# Mutating a nanobody against a bacterial redoxin

The nanobody covered a surface made mostly of loops on its target, a redoxin from Pseudomonadota. This surface offered a tryptophan, several aliphatic side chains, arginines and a stretch of backbone available for hydrogen bonding.

Target sequence: MRILILYIFLLANAVATENAPSKNIVINDELKVYDNLYFFDQENKRINLDEFRGKFVLLNFWAIWCAPCKEEMPSLDKLKENKKLNNIEIFPINVGNDSIEKSKEFFKDLNIKNLKAYFDPKINLARELSLRGVPTSVLVNKNGEEFARIIGIVDFEDPSIVDWLSKYN

Starting nanobody: EVQLVESGGGLVQPGGSLRLSCAASGFDFDDHPMSWVRQAPGKGLEWVATIWLDEDDGDYVDSVKGRFTISRDNAKKSLYLQMNSLRAEDTAVYYCAKFSFDVENSGSRGQGTLVTVSS

All structures and outcomes described here were computed, and none was confirmed by experiment. Numbering is sequential along each chain and follows no antibody scheme. Residues belong to the binder unless labelled as the target's.

At the start, CDR3 lay along target residues L131 to V134, CDR2 met target I123, A126 and R127, and CDR1 touched target W65 and I123. Each variant was made from the running best, initially this starting design, and compared with it.

## 1. S100G/F101G

In CDR3, S100 only grazed the target, while F101 rested against target R132, G133, V134, I151 and G152 and made a backbone hydrogen bond with V134. Relative to the running best, S100G/F101G was predicted to bind worse and was dropped. No reliable pose emerged. Losing the ring and loosening the loop with glycines could both have contributed.

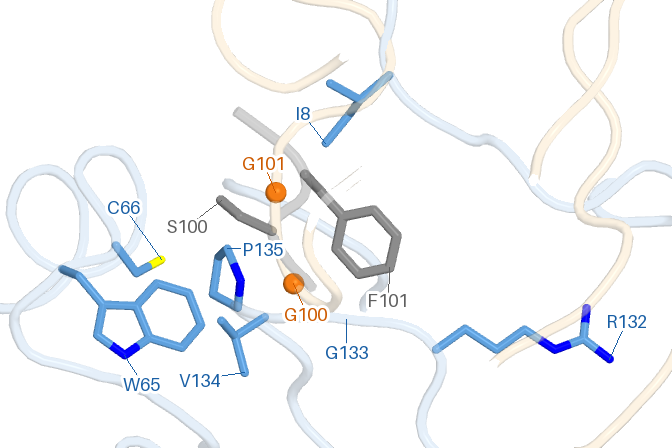
S100G/F101G laid onto the earlier pose, with old side chains in gray, new ones in orange and target residues, including W65 and V134, in blue. The close-ups each come from a single predicted structure, whose polar contacts are dashed; a bond that most other predictions lack is treated as absent in the text.

## 2. F99I/S108D

F99 contacted target W65 and L131 to V134, pairing its backbone with V134, whereas S108, also in CDR3, had no stable contact. The variant was predicted to lose affinity and was discarded. It could not be placed with confidence. Removal of the well-engaged ring is the likelier cause, although the mutations were not separated.

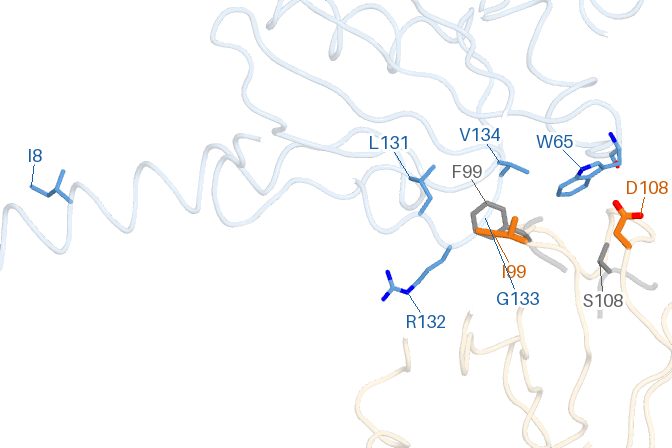
F99I/S108D with target W65 and L131 to V134.

## 3. F101Y

F101 lay between the target's R132 to V134 segment and its I151 and G152. Once F101Y was introduced, the nanobody became a tighter binder in the prediction, and this variant became the running best. The pose shifted, and the tyrosine kept the backbone bond while trading contact with target R132 for P135. Its hydroxyl had no evident hydrogen-bond partner, so the gain may reflect how the ring settled.

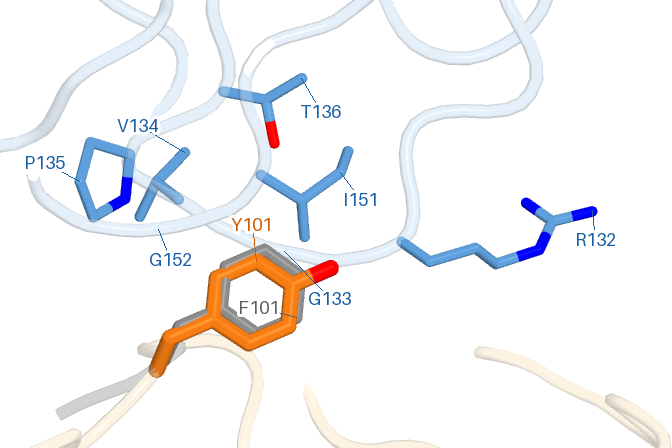
F101Y with target R132 to T136, I151 and G152.

## 4. S100M

S100 now leaned on target W65 alone. Versus the running best, S100M was predicted to be the stronger binder, and it was carried forward. Methionine kept that contact and also reached target C66 and P68. Its long, flexible side chain plausibly covered a nonpolar patch for which serine was too short and polar.

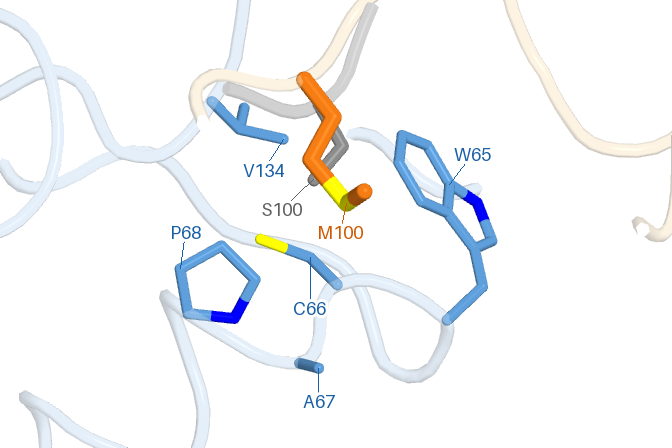
S100M with target W65, C66, A67 and P68.

## 5. F99G/Y101V

F99 lay along target L131 to V134, and Y101 extended the coverage to target I151 and G152. Relative to the running best, F99G/Y101V was expected to bind far worse and was dropped. No dependable pose was found. Backbone hydrogen bonds need no particular side chain in principle, but the rings may have held this loop in position to form them.

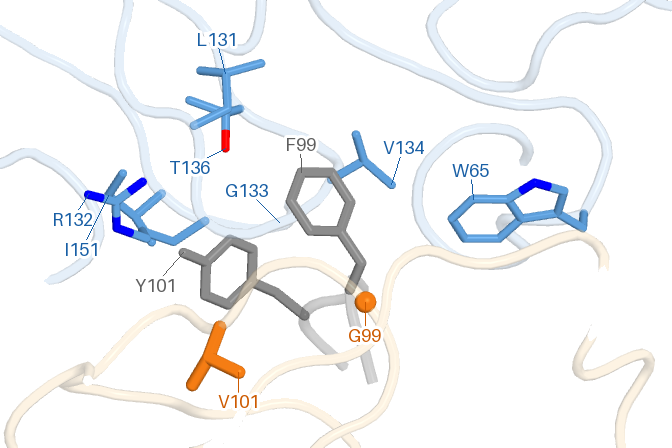
F99G/Y101V laid onto the earlier pose, with target W65, L131 to V134 and I151.

## 6. D57S

D57 in CDR2 formed a salt bridge with target R127. The D57S variant lost predicted affinity and was not kept. Serine only brushed the arginine, and in the shifted pose D59 stopped packing against it, although L53 gained contact with target I123. A small neutral side chain apparently could not replace the charge pairing.

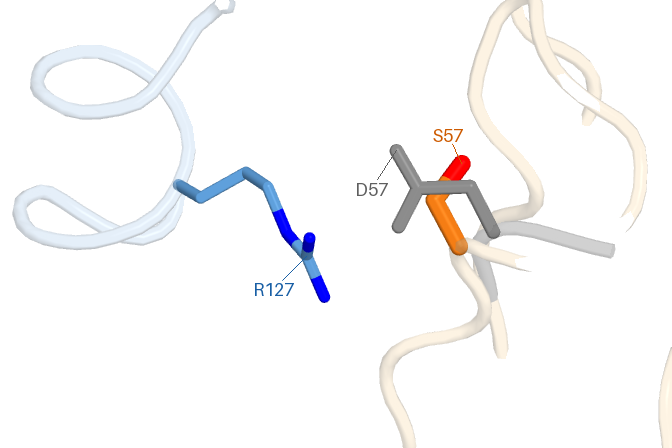
D57S with target R127.

## 7. W52E/D57Q

W52 in CDR2 rested on target I123, A126 and R127, and D57 paired with that same arginine. With W52E/D57Q introduced, the nanobody was predicted to be a far weaker binder, and the variant was discarded. There was no trustworthy pose to inspect. The new glutamate presumably could not make up for removing both an aromatic surface and the charge at position 57.

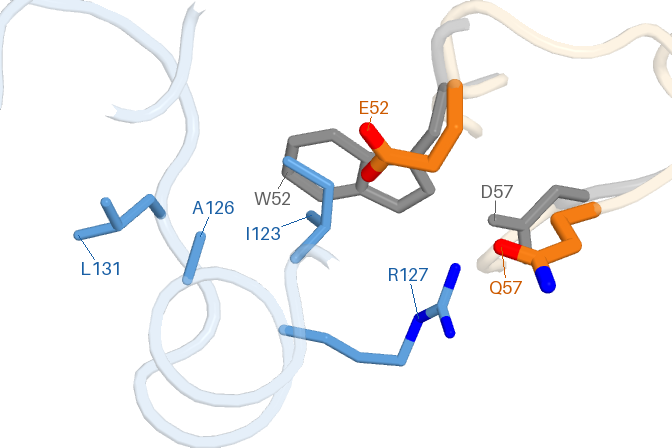
W52E/D57Q laid onto the earlier pose, with target I123, A126, R127 and L131.

## 8. D57E/F99L

D57 held its salt bridge to target R127, and F99 covered target L131 to V134. Versus the running best, D57E/F99L was modelled as the weaker binder and was set aside. Glutamate preserved the bridge, while leucine kept the backbone bond to target V134 but no longer packed against it. The pose moved, and CDR1 left target W65 for G96, N97 and I123. Either the longer acid or the smaller hydrophobic group could have disturbed the fit.

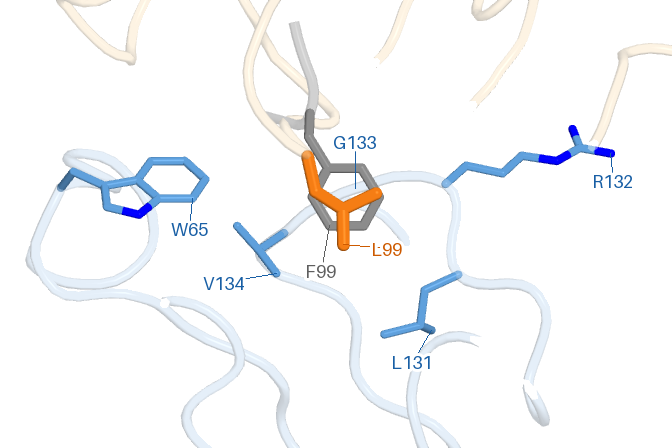
F99L with target W65 and L131 to V134.

## 9. M100V/Y101G

M100 covered target W65, C66 and P68, while Y101 spanned target R132 to V134, I151 and G152. Relative to the running best, M100V/Y101G was predicted to bind far worse and was dropped. Valine reached only target W65, and glycine retained just the backbone bond. As the pose shifted, D31 and P33 lost their contacts with target W65, and D59 its packing on target R127. The backbone bond seemed insufficient without side-chain packing around it.

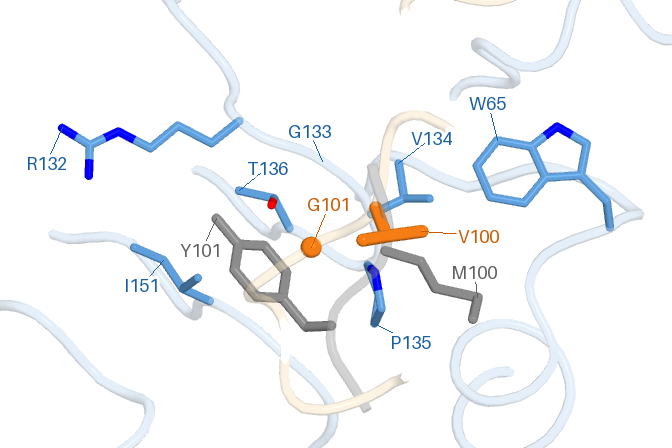
M100V/Y101G with target W65, R132 to T136 and I151.

## 10. D59E/M100W

D59 in CDR2 lay against target R127 and formed a salt bridge with it, while M100 occupied the patch around target C66. The variant was predicted to lose much of its affinity and was not kept. In a shifted pose, E59 hydrogen-bonded to target S130, W100 moved to target R132, and F99 lost its backbone bond to target V134. Tryptophan may have been too bulky for the methionine's site, though the lost salt bridge could also have mattered.

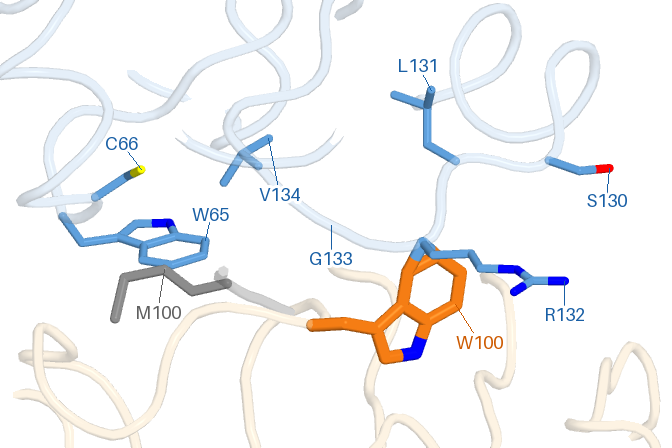
M100W with target W65, C66 and S130 to V134.

## 11. W52Y/F99W

W52 touched target I123, A126 and R127, and F99 lay along target L131 to V134. Once W52Y/F99W was introduced, the nanobody was modelled as a tighter binder and became the running best. W99 kept the phenylalanine's contacts and added a hydrogen bond to the backbone of target R132, presumably through its indole NH. Y52 no longer reached target A126, and P33 and D59 lost some packing. The new bond is an appealing explanation, but this pair alone could not assign the credit.

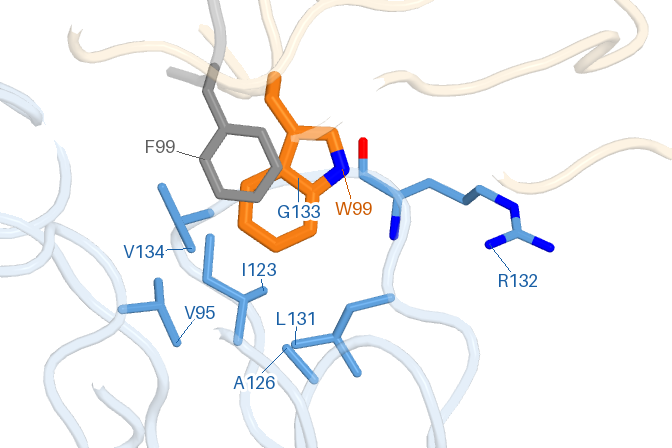
F99W with target V95, I123, A126 and L131 to V134.

## 12. W99I

W99 covered target L131 to V134 and hydrogen-bonded to the target backbone at R132 and V134. Versus the running best, W99I was expected to be a much weaker binder and was discarded. It yielded no convincing pose. Isoleucine is hydrophobic but has neither a flat ring nor a side-chain donor, which suggests that this site needed more than hydrophobicity.

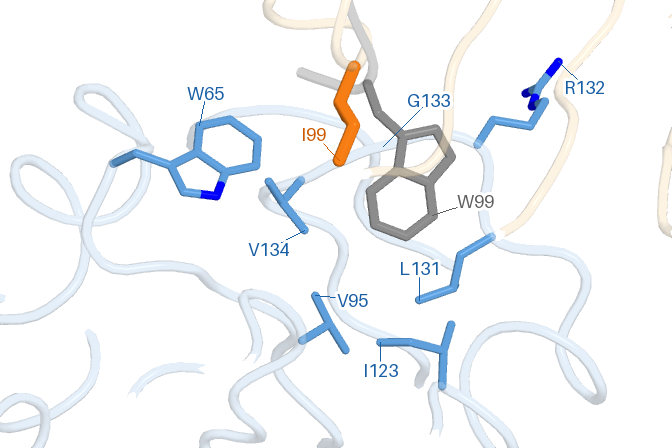
W99I with target W65, V95, I123 and L131 to V134.

## 13. D31F/Y101I

D31 in CDR1 made a backbone hydrogen bond to target W65, and Y101 contacted target R132 to V134, I151 and G152. Relative to the running best, D31F/Y101I was predicted to bind about the same and was not adopted. Isoleucine kept all the tyrosine's contacts except target R132, and F31 met target N97. CDR2 gained contacts, including a Y52 hydrogen bond to the backbone of target L131, but lost the D59 salt bridge. Position 101 may tolerate a large aliphatic group, or gains elsewhere may have hidden a cost.

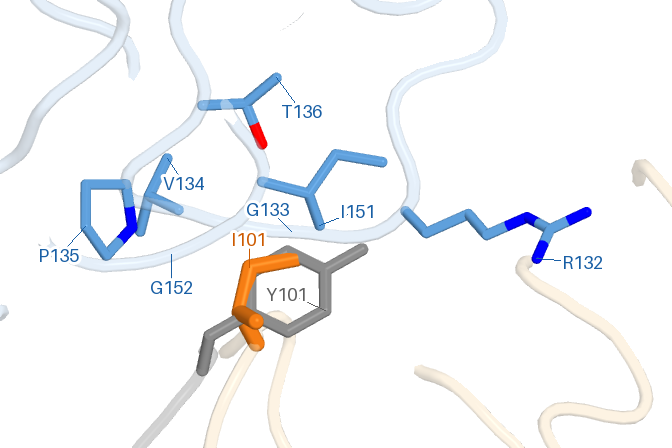
Y101I with target R132 to T136, I151 and G152.

## 14. Y101F/N105G

Y101 bridged the target segments around V134 and I151, while N105 in CDR3 hydrogen-bonded to target N24 and the backbone of target I151. The variant roughly kept its predicted affinity, leaving the running best unchanged. Phenylalanine reproduced the tyrosine's contacts, glycine lost the asparagine's bonds, and P33 regained target W65. Neither the hydroxyl nor those bonds appeared essential here, despite the earlier gain from F101Y, though opposing effects could have cancelled.

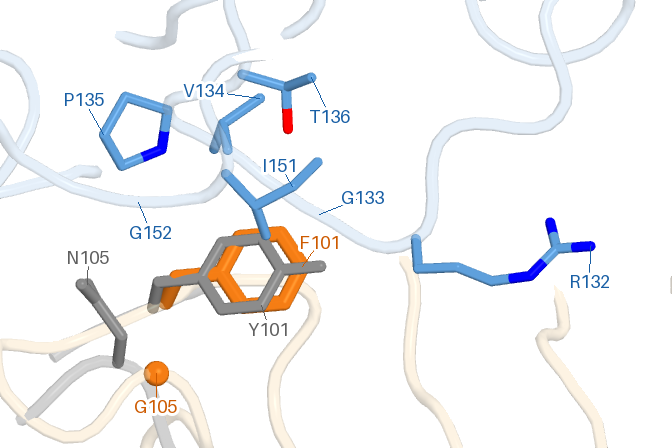
Y101F/N105G with target R132 to T136, I151 and G152.

## 15. Y101R

The Y101 ring sat against target R132 to V134, I151 and G152. With Y101R in place, the nanobody was expected to be a weaker binder, and the mutation was dropped. Arginine kept the backbone bond and most contacts but lost target G152. A positive charge may be poorly suited to this largely nonpolar site beside target R132.

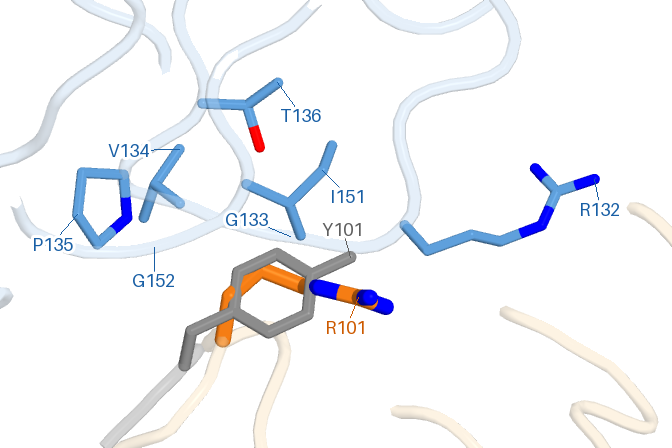
Y101R with target R132 to T136, I151 and G152.

## 16. W99F

W99 combined packing along target L131 to V134 with its hydrogen bond to the backbone of target R132. Versus the running best, W99F was modelled as the weaker binder and was not kept. Phenylalanine retained the packing and touched target W65 but lost that bond. Elsewhere, Y52 gained a bond to target L131 and D59 lost its salt bridge. This reversal isolated a benefit of tryptophan in the presence of Y52, plausibly from its larger ring and its donor.

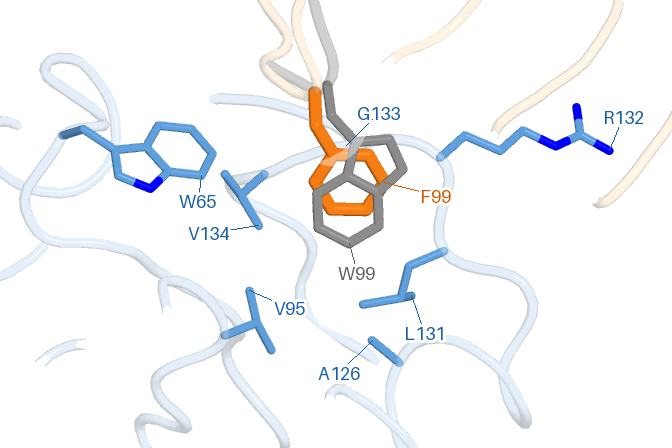
W99F with target W65, V95, A126 and L131 to V134.

## 17. W99L

W99 lay against the target's L131 to V134 loop and hydrogen-bonded to its backbone. Relative to the running best, W99L was predicted to bind far worse and was discarded. No pose was reliable enough to show its contacts. Leucine, like isoleucine, cost more than phenylalanine had, which points to a preference for an aromatic ring.

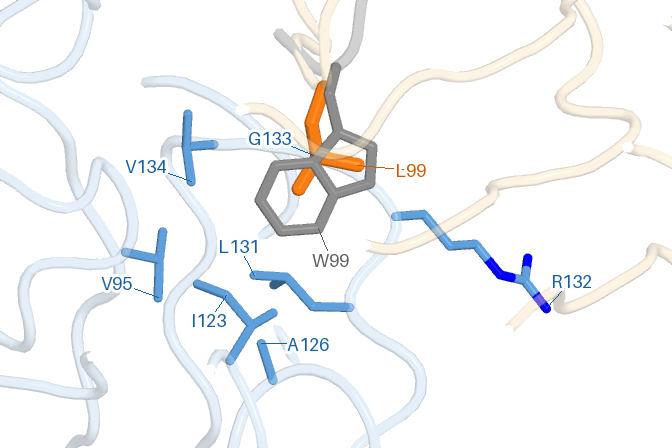
W99L with target V95, I123, A126 and L131 to V134.

## What the target wants from a binder

The overall best was variant 11, carrying W52Y/F99W/S100M/F101Y. It was predicted to bind far better than the start, with moderate confidence in its modelled interface.

Final nanobody: EVQLVESGGGLVQPGGSLRLSCAASGFDFDDHPMSWVRQAPGKGLEWVATIYLDEDDGDYVDSVKGRFTISRDNAKKSLYLQMNSLRAEDTAVYYCAKWMYDVENSGSRGQGTLVTVSS

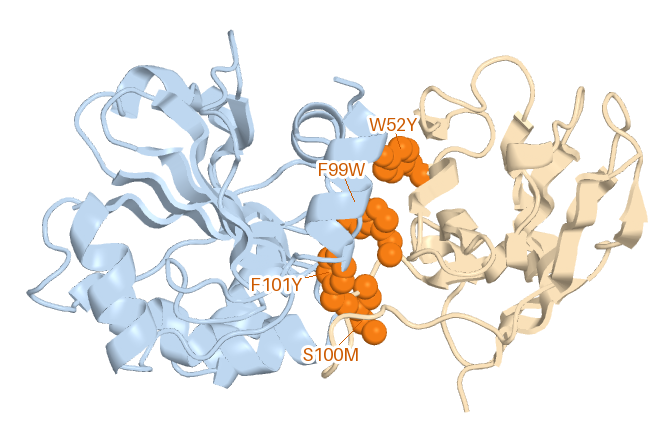
The final complex, with the target in pale blue, the binder in pale orange and the side chains that differ from the start as orange spheres.

The predictions favored an interface centred on CDR3, with positions 99 and 101 both bonded to the backbone of target V134. Position 99 did best with tryptophan, followed by phenylalanine. Position 100 suited a flexible, nonpolar methionine reaching target W65, C66 and P68. Position 101 favored a large uncharged side chain, with tyrosine retained and phenylalanine or isoleucine tolerated alongside other mutations. In CDR2, the favored designs had an aromatic residue at 52 against target I123, and aspartates at 57 and 59 facing target R127.

The predictions argued against aliphatic residues at 99, arginine at 101 and serine at 57. With less certainty, because these mutations came in pairs, they also disfavored glycine at 99 to 101, valine or tryptophan at 100, and glutamate at 52.